The target is a VOC domain-containing protein from Microbacteriaceae, possibly one domain of it: MKPTYIYLPTDDLARSSRYYRETLGLEEAWREGDDTVAFAVPGGGLQLMLSTAPGAQGVMYLVPSVQQFLDSRHAITVVSPPEAIPGGVVVGLEDVSGNAFYVFDQVDPEAPAGS

The starting binder is a nanobody, numbered sequentially along its chain: QVQLQESGGGLVQAGGSLRLSCAASGTIFSLSVLGWYRQAPGKEREFVATIIDEDFINYADSVKGRFTISRDNAKNTVYLQMNSLKPEDTAVYYCAVRLGPFSRRTYWGQGTQVTVSS

Here is the predicted structure of the unmutated complex.
Amino acid sequence: MKPTYIYLPTDDLARSSRYYRETLGLEEAWREGDDTVAFAVPGGGLQLMLSTAPGAQGVMYLVPSVQQFLDSRHAITVVSPPEAIPGGVVVGLEDVSGNAFYVFDQVDPEAPAGS
Amino acid sequence: QVQLQESGGGLVQAGGSLRLSCAASGTIFSLSVLGWYRQAPGKEREFVATIIDEDFINYADSVKGRFTISRDNAKNTVYLQMNSLKPEDTAVYYCAVRLGPFSRRTYWGQGTQVTVSS
Repeated sequence: MKPTYIYLPTDDLARSSRYYRETLGLEEAWREGDDTVAFAVPGGGLQLMLSTAPGAQGVMYLVPSVQQFLDSRHAITVVSPPEAIPGGVVVGLEDVSGNAFYVFDQVDPEAPAGS
Repeated sequence: QVQLQESGGGLVQAGGSLRLSCAASGTIFSLSVLGWYRQAPGKEREFVATIIDEDFINYADSVKGRFTISRDNAKNTVYLQMNSLKPEDTAVYYCAVRLGPFSRRTYWGQGTQVTVSS
């Protein structure tokens, strides 16, 4: 599993985006409408994903297959059921201490992004 | 803003090889999803290959074992090595980028023609 994003929920994307861009000096990597902005972190492949979508803060890991990841492990707590994303699926998980994290894949590159 | 330019297309005999290149202008991050797609006359554009990194590569079944996708982050370039070419591989090949796996926007190149003669 490859760490890719830190999910950072916000109720005010414009204000949070200004903070990371202007106060912290981070480079915007991409954005999706008014819902999501990703920022690059210097020196690494990891990015911050600011989003208005519901969910707890947590690390997002890229895996070869979400289904295979879940099927090969016991005692996994799912807190958000699998959802479609461009080219794959994401699922919200929780560790034994209640810390949220996410796994996602890209197993279906032909899956349309919804348009 | 990302702009993409393919090169390396041409005419080749069946059984031959070609290497396509796609140079990106603008910032491409290591988490971007880079890919190759192709469109034959009278057909819909179809997926050929995608890469995030060497551990996260996908191929269409029709090209698996014959085509190899790779990327060079220092050169901001994605490659498609095409071996054992067949007449049915004849198409315009497009390079494509999504800046992140959760981004819906795709940037497309202009395409490069590959023609495989029998």

The site is mostly strands, bordered by loops. The binder's CDR3 sets F102 among the target's Y5, W30, M49, M60, I85, V90 and F104. CDR2 covers target K2 and L62 through P64, while CDR1 lies near target T4 and Q47. All structures and outcomes here are computed, and none has been confirmed by experiment.

## Trial 1: position 103

Does binding survive S103->Y intact? Yes, and it is predicted to improve. Both side chains rest against target W30 from CDR3, but a ring probably offers the tryptophan more surface than serine does. Y103 is carried forward.

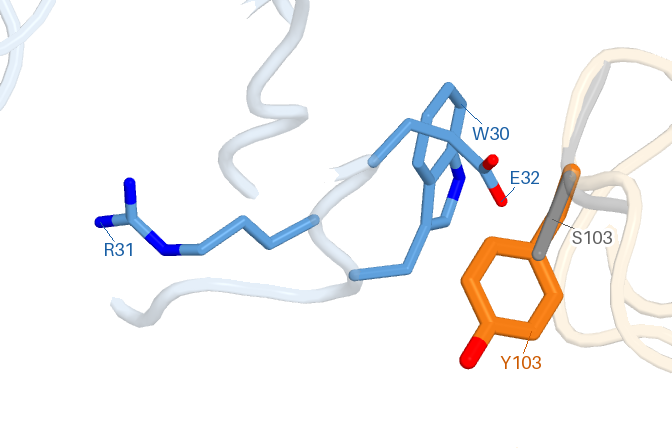
S103->Y, with the old side chain gray, the new one orange, and target W30, R31 and E32 blue. These views use one predicted model apiece and draw its polar contacts as dashes; a bond that most other predictions lack is treated as absent in the text.

## Trial 2: two leucines in CDR3

Does F102->L/R104->L raise, lower or preserve binding? It lowers predicted binding sharply. L102 no longer reaches target W30 or V90, and position 104 loses its backbone hydrogen bond to target E32. Either loss could be responsible, and neither substitution is kept.

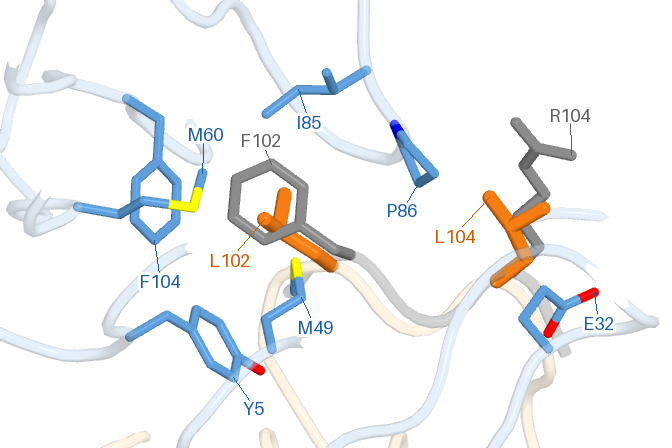
F102->L/R104->L among target Y5, E32, M49, M60, I85, P86 and F104.

## Trial 3: two tyrosines in CDR2

Is it true that D53->Y/N58->Y would leave binding unaffected? No, binding is predicted to rise. Y53 trades a salt bridge with target K2 for packing against K2, G45 and L62, plus hydrogen bonds to T4 and the G45 backbone. Position 58 moves its hydrogen bond from the backbone of target Q106 to that of P64, and lies against Q106 and V107 instead of P109. Tyrosine's pairing of ring and hydroxyl may suit this partly polar surface. Both substitutions join the best design so far.

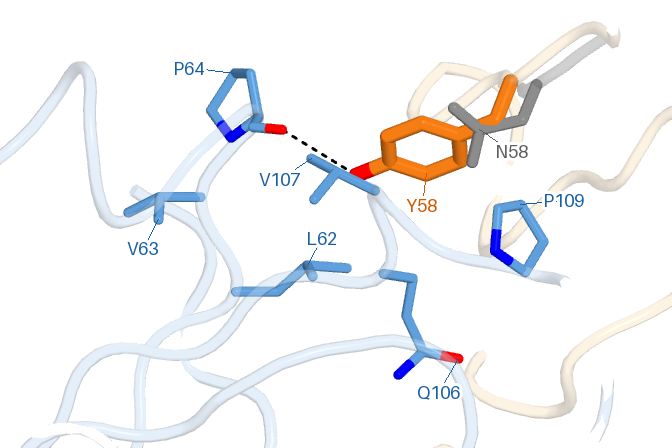
N58->Y near target P64, Q106, V107 and P109.

## Trial 4: positions 58 and 98

If the best design so far acquires Y58->V/R98->K, which way does binding move? Probably nowhere, as the prediction stays about level. V58 gives up the bond to target P64 and touches P109. In CDR3, K98 retains arginine's charge and hydrogen bond to target Q106, and bonds to the P86 backbone. The pair is not adopted.

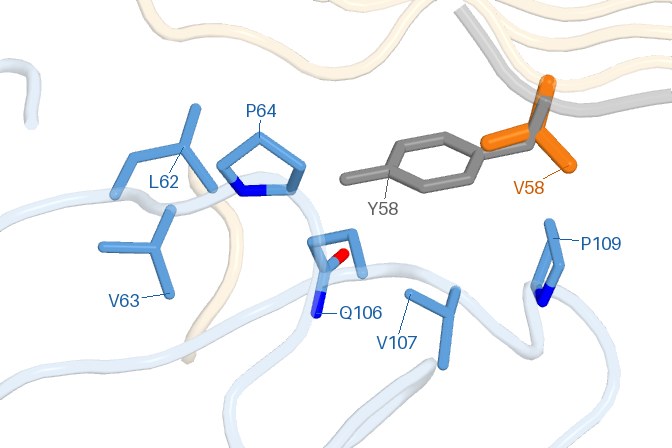
Y58->V near target P64, Q106, V107 and P109.

## Trial 5: positions 33 and 106

Does binding survive V33->R/T106->S intact? No, it is predicted to weaken greatly. Both original residues only graze the target. R33 in CDR1 gains a hydrogen bond to the target D108 backbone, while S106 in CDR3 stays marginal. Binder Y53 loses its bond to target T4, so the new contact may come at a cost elsewhere. Neither is kept.

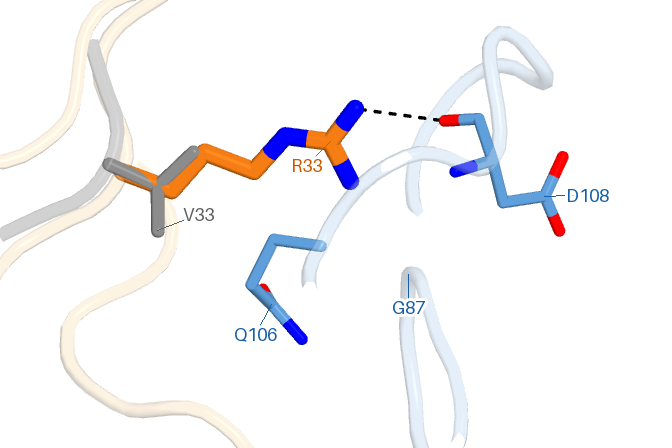
V33->R with target G87, Q106 and D108.

## Trial 6: positions 56 and 103

Does F56->Y/Y103->I raise, lower or preserve binding? It lowers computed binding steeply. In CDR2, Y56 loses phenylalanine's contact with target K2, and nearby binder Y53 loses both hydrogen bonds. I103 still meets target W30 and E32, though without a flat ring. Either change could matter, and both are dropped.

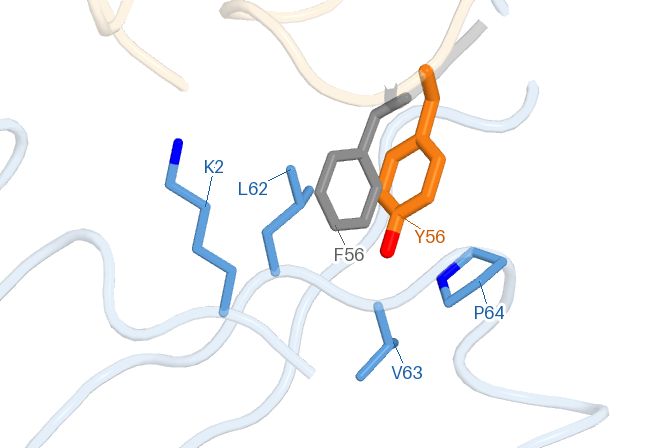
F56->Y beside target K2, L62, V63 and P64.

## Trial 7: positions 31 and 56

Would L31->R/F56->L leave binding unaffected? No, predicted binding falls a long way, and the pair is discarded. L31 in CDR1 normally nestles against target T4, Y5, L46 and Q47, where a long, charged arginine may fit poorly. The variant cannot be placed reliably on the target, so that remains a guess.

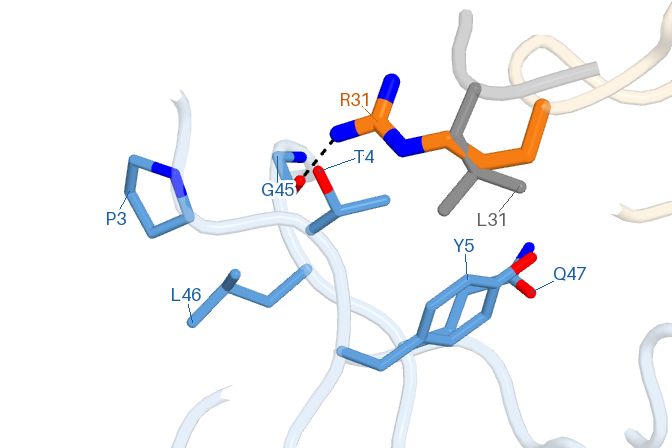
L31->R among target T4, Y5, L46 and Q47.

## Trial 8: positions 31 and 101

Suppose the design acquires L31->I/P101->Y: where does binding go? Far downward, by prediction, so neither stays. The compact P101 of CDR3 sits against target Y5, F104 and Q106. Tyrosine might crowd that spot, or isoleucine's branching might disturb CDR1, but the modelled complex is too uncertain to tell.

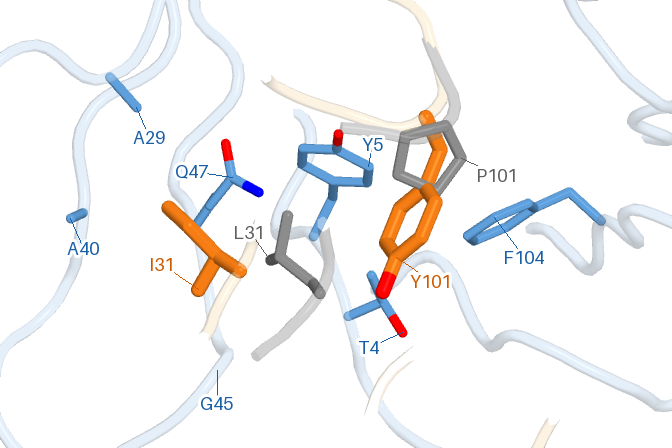
L31->I/P101->Y with target T4, Y5, Q47 and F104.

## Trial 9: positions 27 and 52

Does binding come through T27->Y/I52->V intact? No, it is predicted to be much weaker. Y27 in CDR1 finds no lasting partner. V52 in CDR2 still touches target L62 and Q106, but binder Y53 loses target K2 and T4, and binder L31 loses target Y5. The shorter valine may unsettle its neighbours. The pair is set aside.

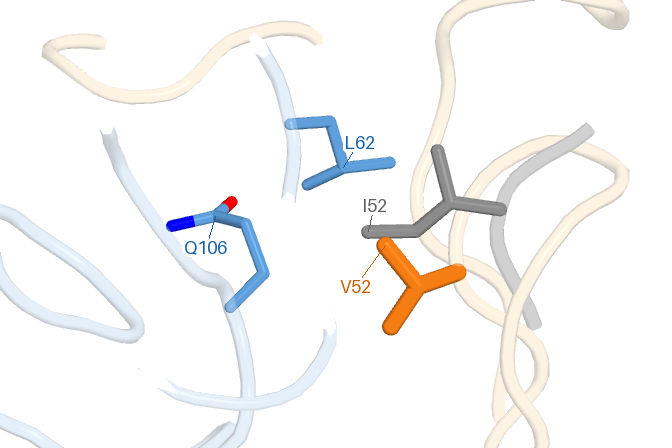
I52->V beside target L62 and Q106.

## Trial 10: positions 56 and 98

Does F56->L/R98->Y raise, lower or preserve binding? It lowers modelled binding severely and is not retained. The pair removes a ring that covers target L62 through P64 and an arginine that bonds to target Q106. Either might matter, but there is no dependable structure to show the new contacts.

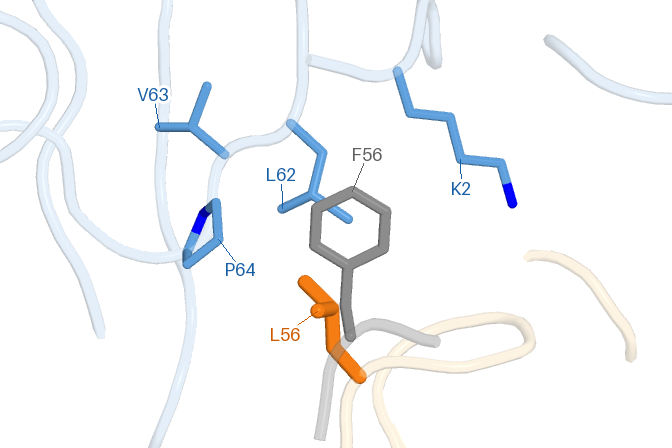
F56->L with target K2, L62, V63 and P64.

## Trial 11: position 100

Is it true that G100->H would leave binding unaffected? No, a large drop is predicted. This CDR3 glycine only brushes target Y5 and W30. Histidine leans on W30, but binder L99 and F102 both lose their contact with it. Glycine seems to leave room for its neighbours, and it stays.

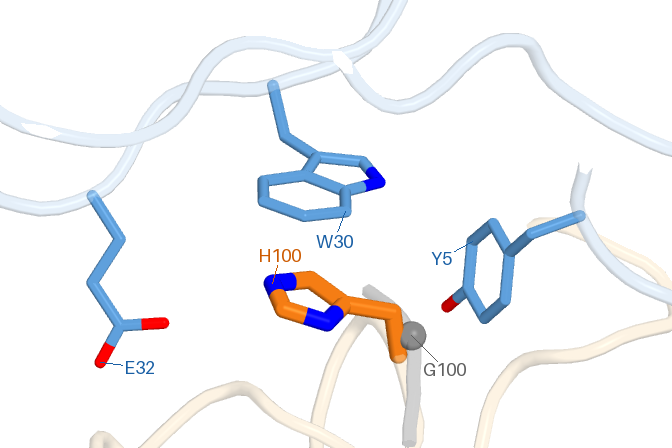
G100->H near target Y5, W30 and E32.

## Trial 12: positions 50 and 103

If the design takes on T50->L/Y103->L, which way does binding move? Steeply downward, in the prediction, so both are dropped. L50 in CDR2 still meets target P109, and L103 still meets target W30 and E32. The contacts do not explain the fall, though this is again a design without a ring at 103.

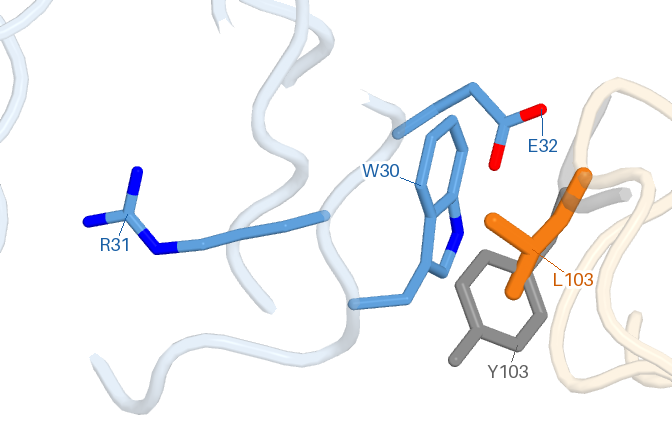
Y103->L beside target W30, R31 and E32.

## Trial 13: position 27

Does binding survive T27->A intact? No, it is predicted to weaken. Threonine and alanine alike only skim target E27, so the contacts offer no explanation. Threonine may help shape CDR1, and it is retained.

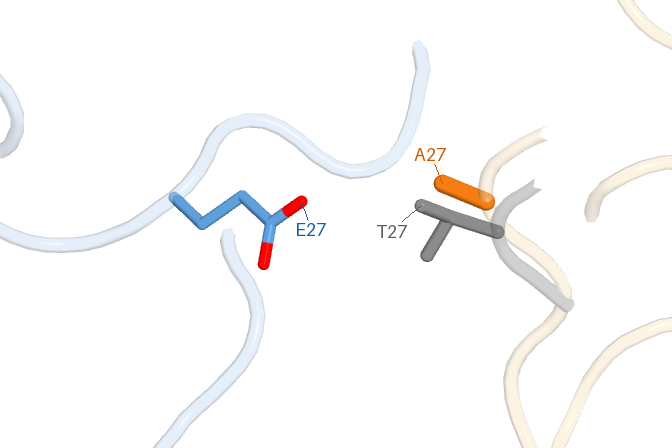
T27->A near target E27.

## Trial 14: positions 27 and 56

Does T27->W/F56->L raise, lower or preserve binding? It lowers predicted binding greatly. W27 settles nowhere on the target. L56 holds target L62 and P64 but lets go of K2 and V63, and binder Y53 again loses both hydrogen bonds. F56 may help position Y53. Neither substitution is kept.

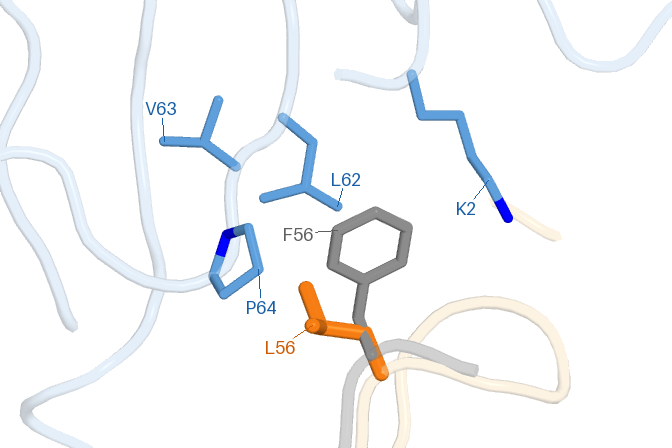
F56->L against target K2, L62, V63 and P64.

## Trial 15: position 58

Would Y58->K leave binding unaffected? Yes, predicted binding is essentially unchanged, and Y58 stays. Lysine lies along target V107 and P109 without tyrosine's bond to the P64 backbone. That bond therefore looks dispensable, which hints that Y53 supplies most of the gain in trial 3.

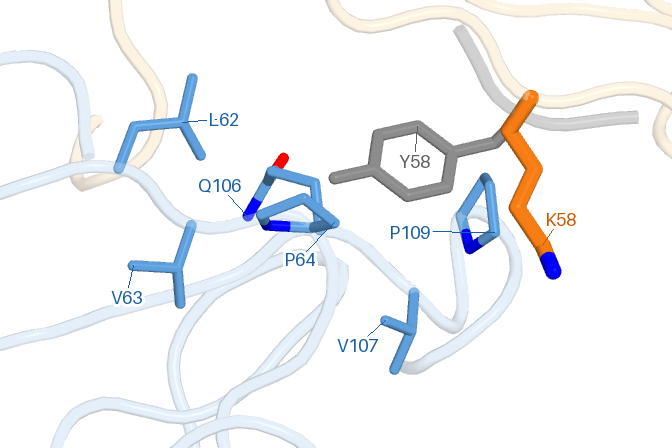
Y58->K near target P64, Q106, V107 and P109.

## Trial 16: positions 29 and 98

Suppose the design acquires F29->S/R98->G: where does binding go? It is computed to fall sharply. In CDR1, S29 swaps contact with target A29 for a hydrogen bond to Q47, while G98 loses target P86 and Q106. The binder shifts, and its Y53 loses both hydrogen bonds, perhaps because R98 no longer anchors it. The pair is discarded.

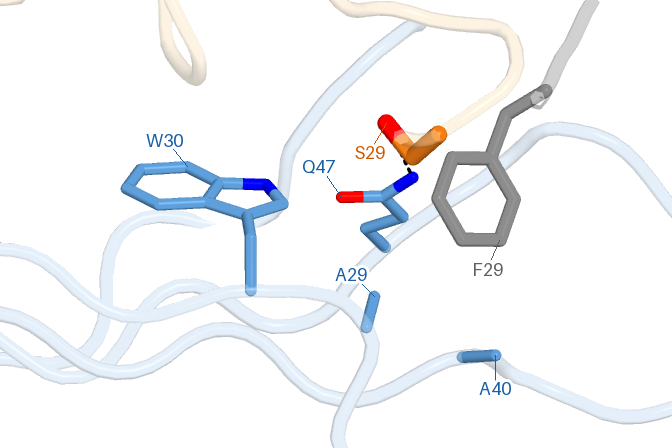
F29->S with target A29, W30, A40 and Q47.

## Trial 17: positions 99 and 104

Does binding survive L99->I/R104->F intact? No, it is predicted to weaken drastically, and neither is kept. In CDR3, L99 rests on target W30 and R104 engages target E32. A nonpolar ring may suit that acidic neighbour poorly, but no trustworthy arrangement emerges to test the idea.

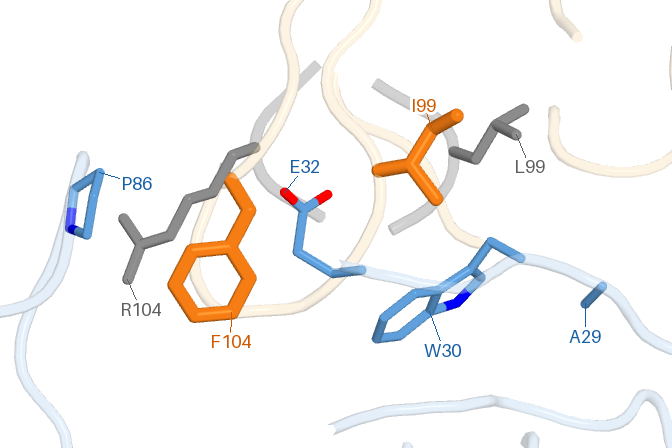
L99->I/R104->F among target A29, W30, E32 and P86.

## Trial 18: positions 29 and 104

Does F29->D/R104->S raise, lower or preserve binding? It raises predicted binding. D29 leaves target A29 to sit against G44, with hydrogen bonds to Q47 and the G45 backbone. S104 gives up target P86 but keeps its backbone bond to E32 and also bonds to it through the side chain, while binder Y103 gains target R31. Short polar groups appear to suit these spots, though their separate effects are unknown. Both are carried forward.

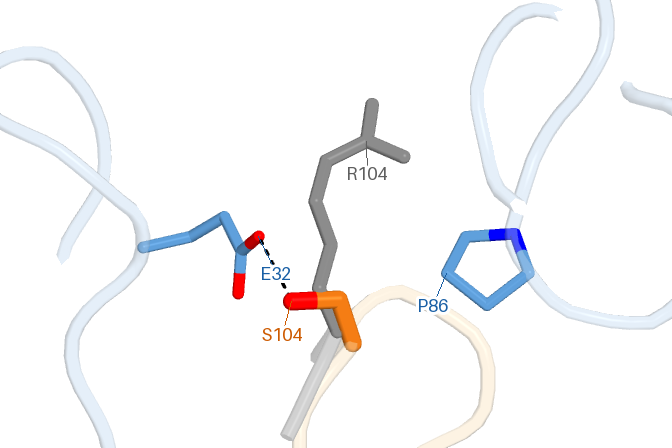
R104->S beside target E32 and P86.

The best design overall carries F29->D/D53->Y/N58->Y/S103->Y/R104->S and is predicted to bind far better than the start, in a confidently modelled complex: QVQLQESGGGLVQAGGSLRLSCAASGTIDSLSVLGWYRQAPGKEREFVATIIYEDFIYYADSVKGRFTISRDNAKNTVYLQMNSLKPEDTAVYYCAVRLGPFYSRTYWGQGTQVTVSS

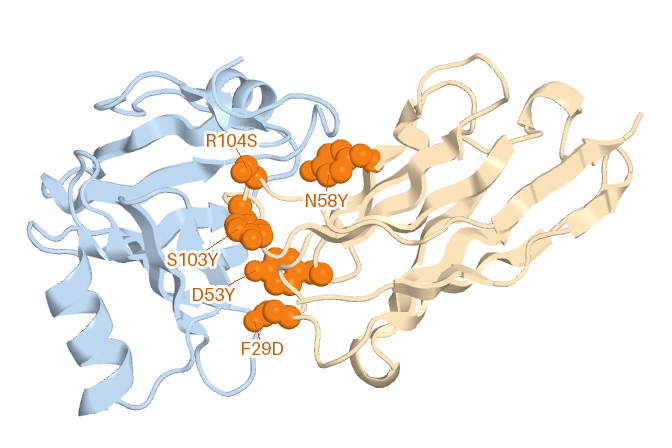
The final complex, with the target pale blue, the binder pale orange, and side chains that differ from the start as orange spheres.

What, then, does this target want from a binder? The predictions favor a hydrophobic centre, with binder F102 in the patch around target Y5, M49 and M60, supported by binder L31, L99 and P101. They favor glycine at binder position 100 and an aromatic ring at 103 against target W30. In CDR2 they favor I52, Y53 and F56 around target L62, with Y53 bonding to target T4 and G45.

Around that centre, they favor short hydrogen-bonding side chains at binder positions 29 and 104, threonine at 27, and a long basic residue at 98 reaching target Q106. Position 58 is tolerant. They disfavor bulk at 100, aliphatic replacements for the rings at 56, 102 and 103, nonpolar residues at 104, and changes that cost Y53 its hydrogen bonds. Most of these preferences come from paired substitutions, so the most direct evidence is at 27, 58, 100 and 103, each of which is also changed alone.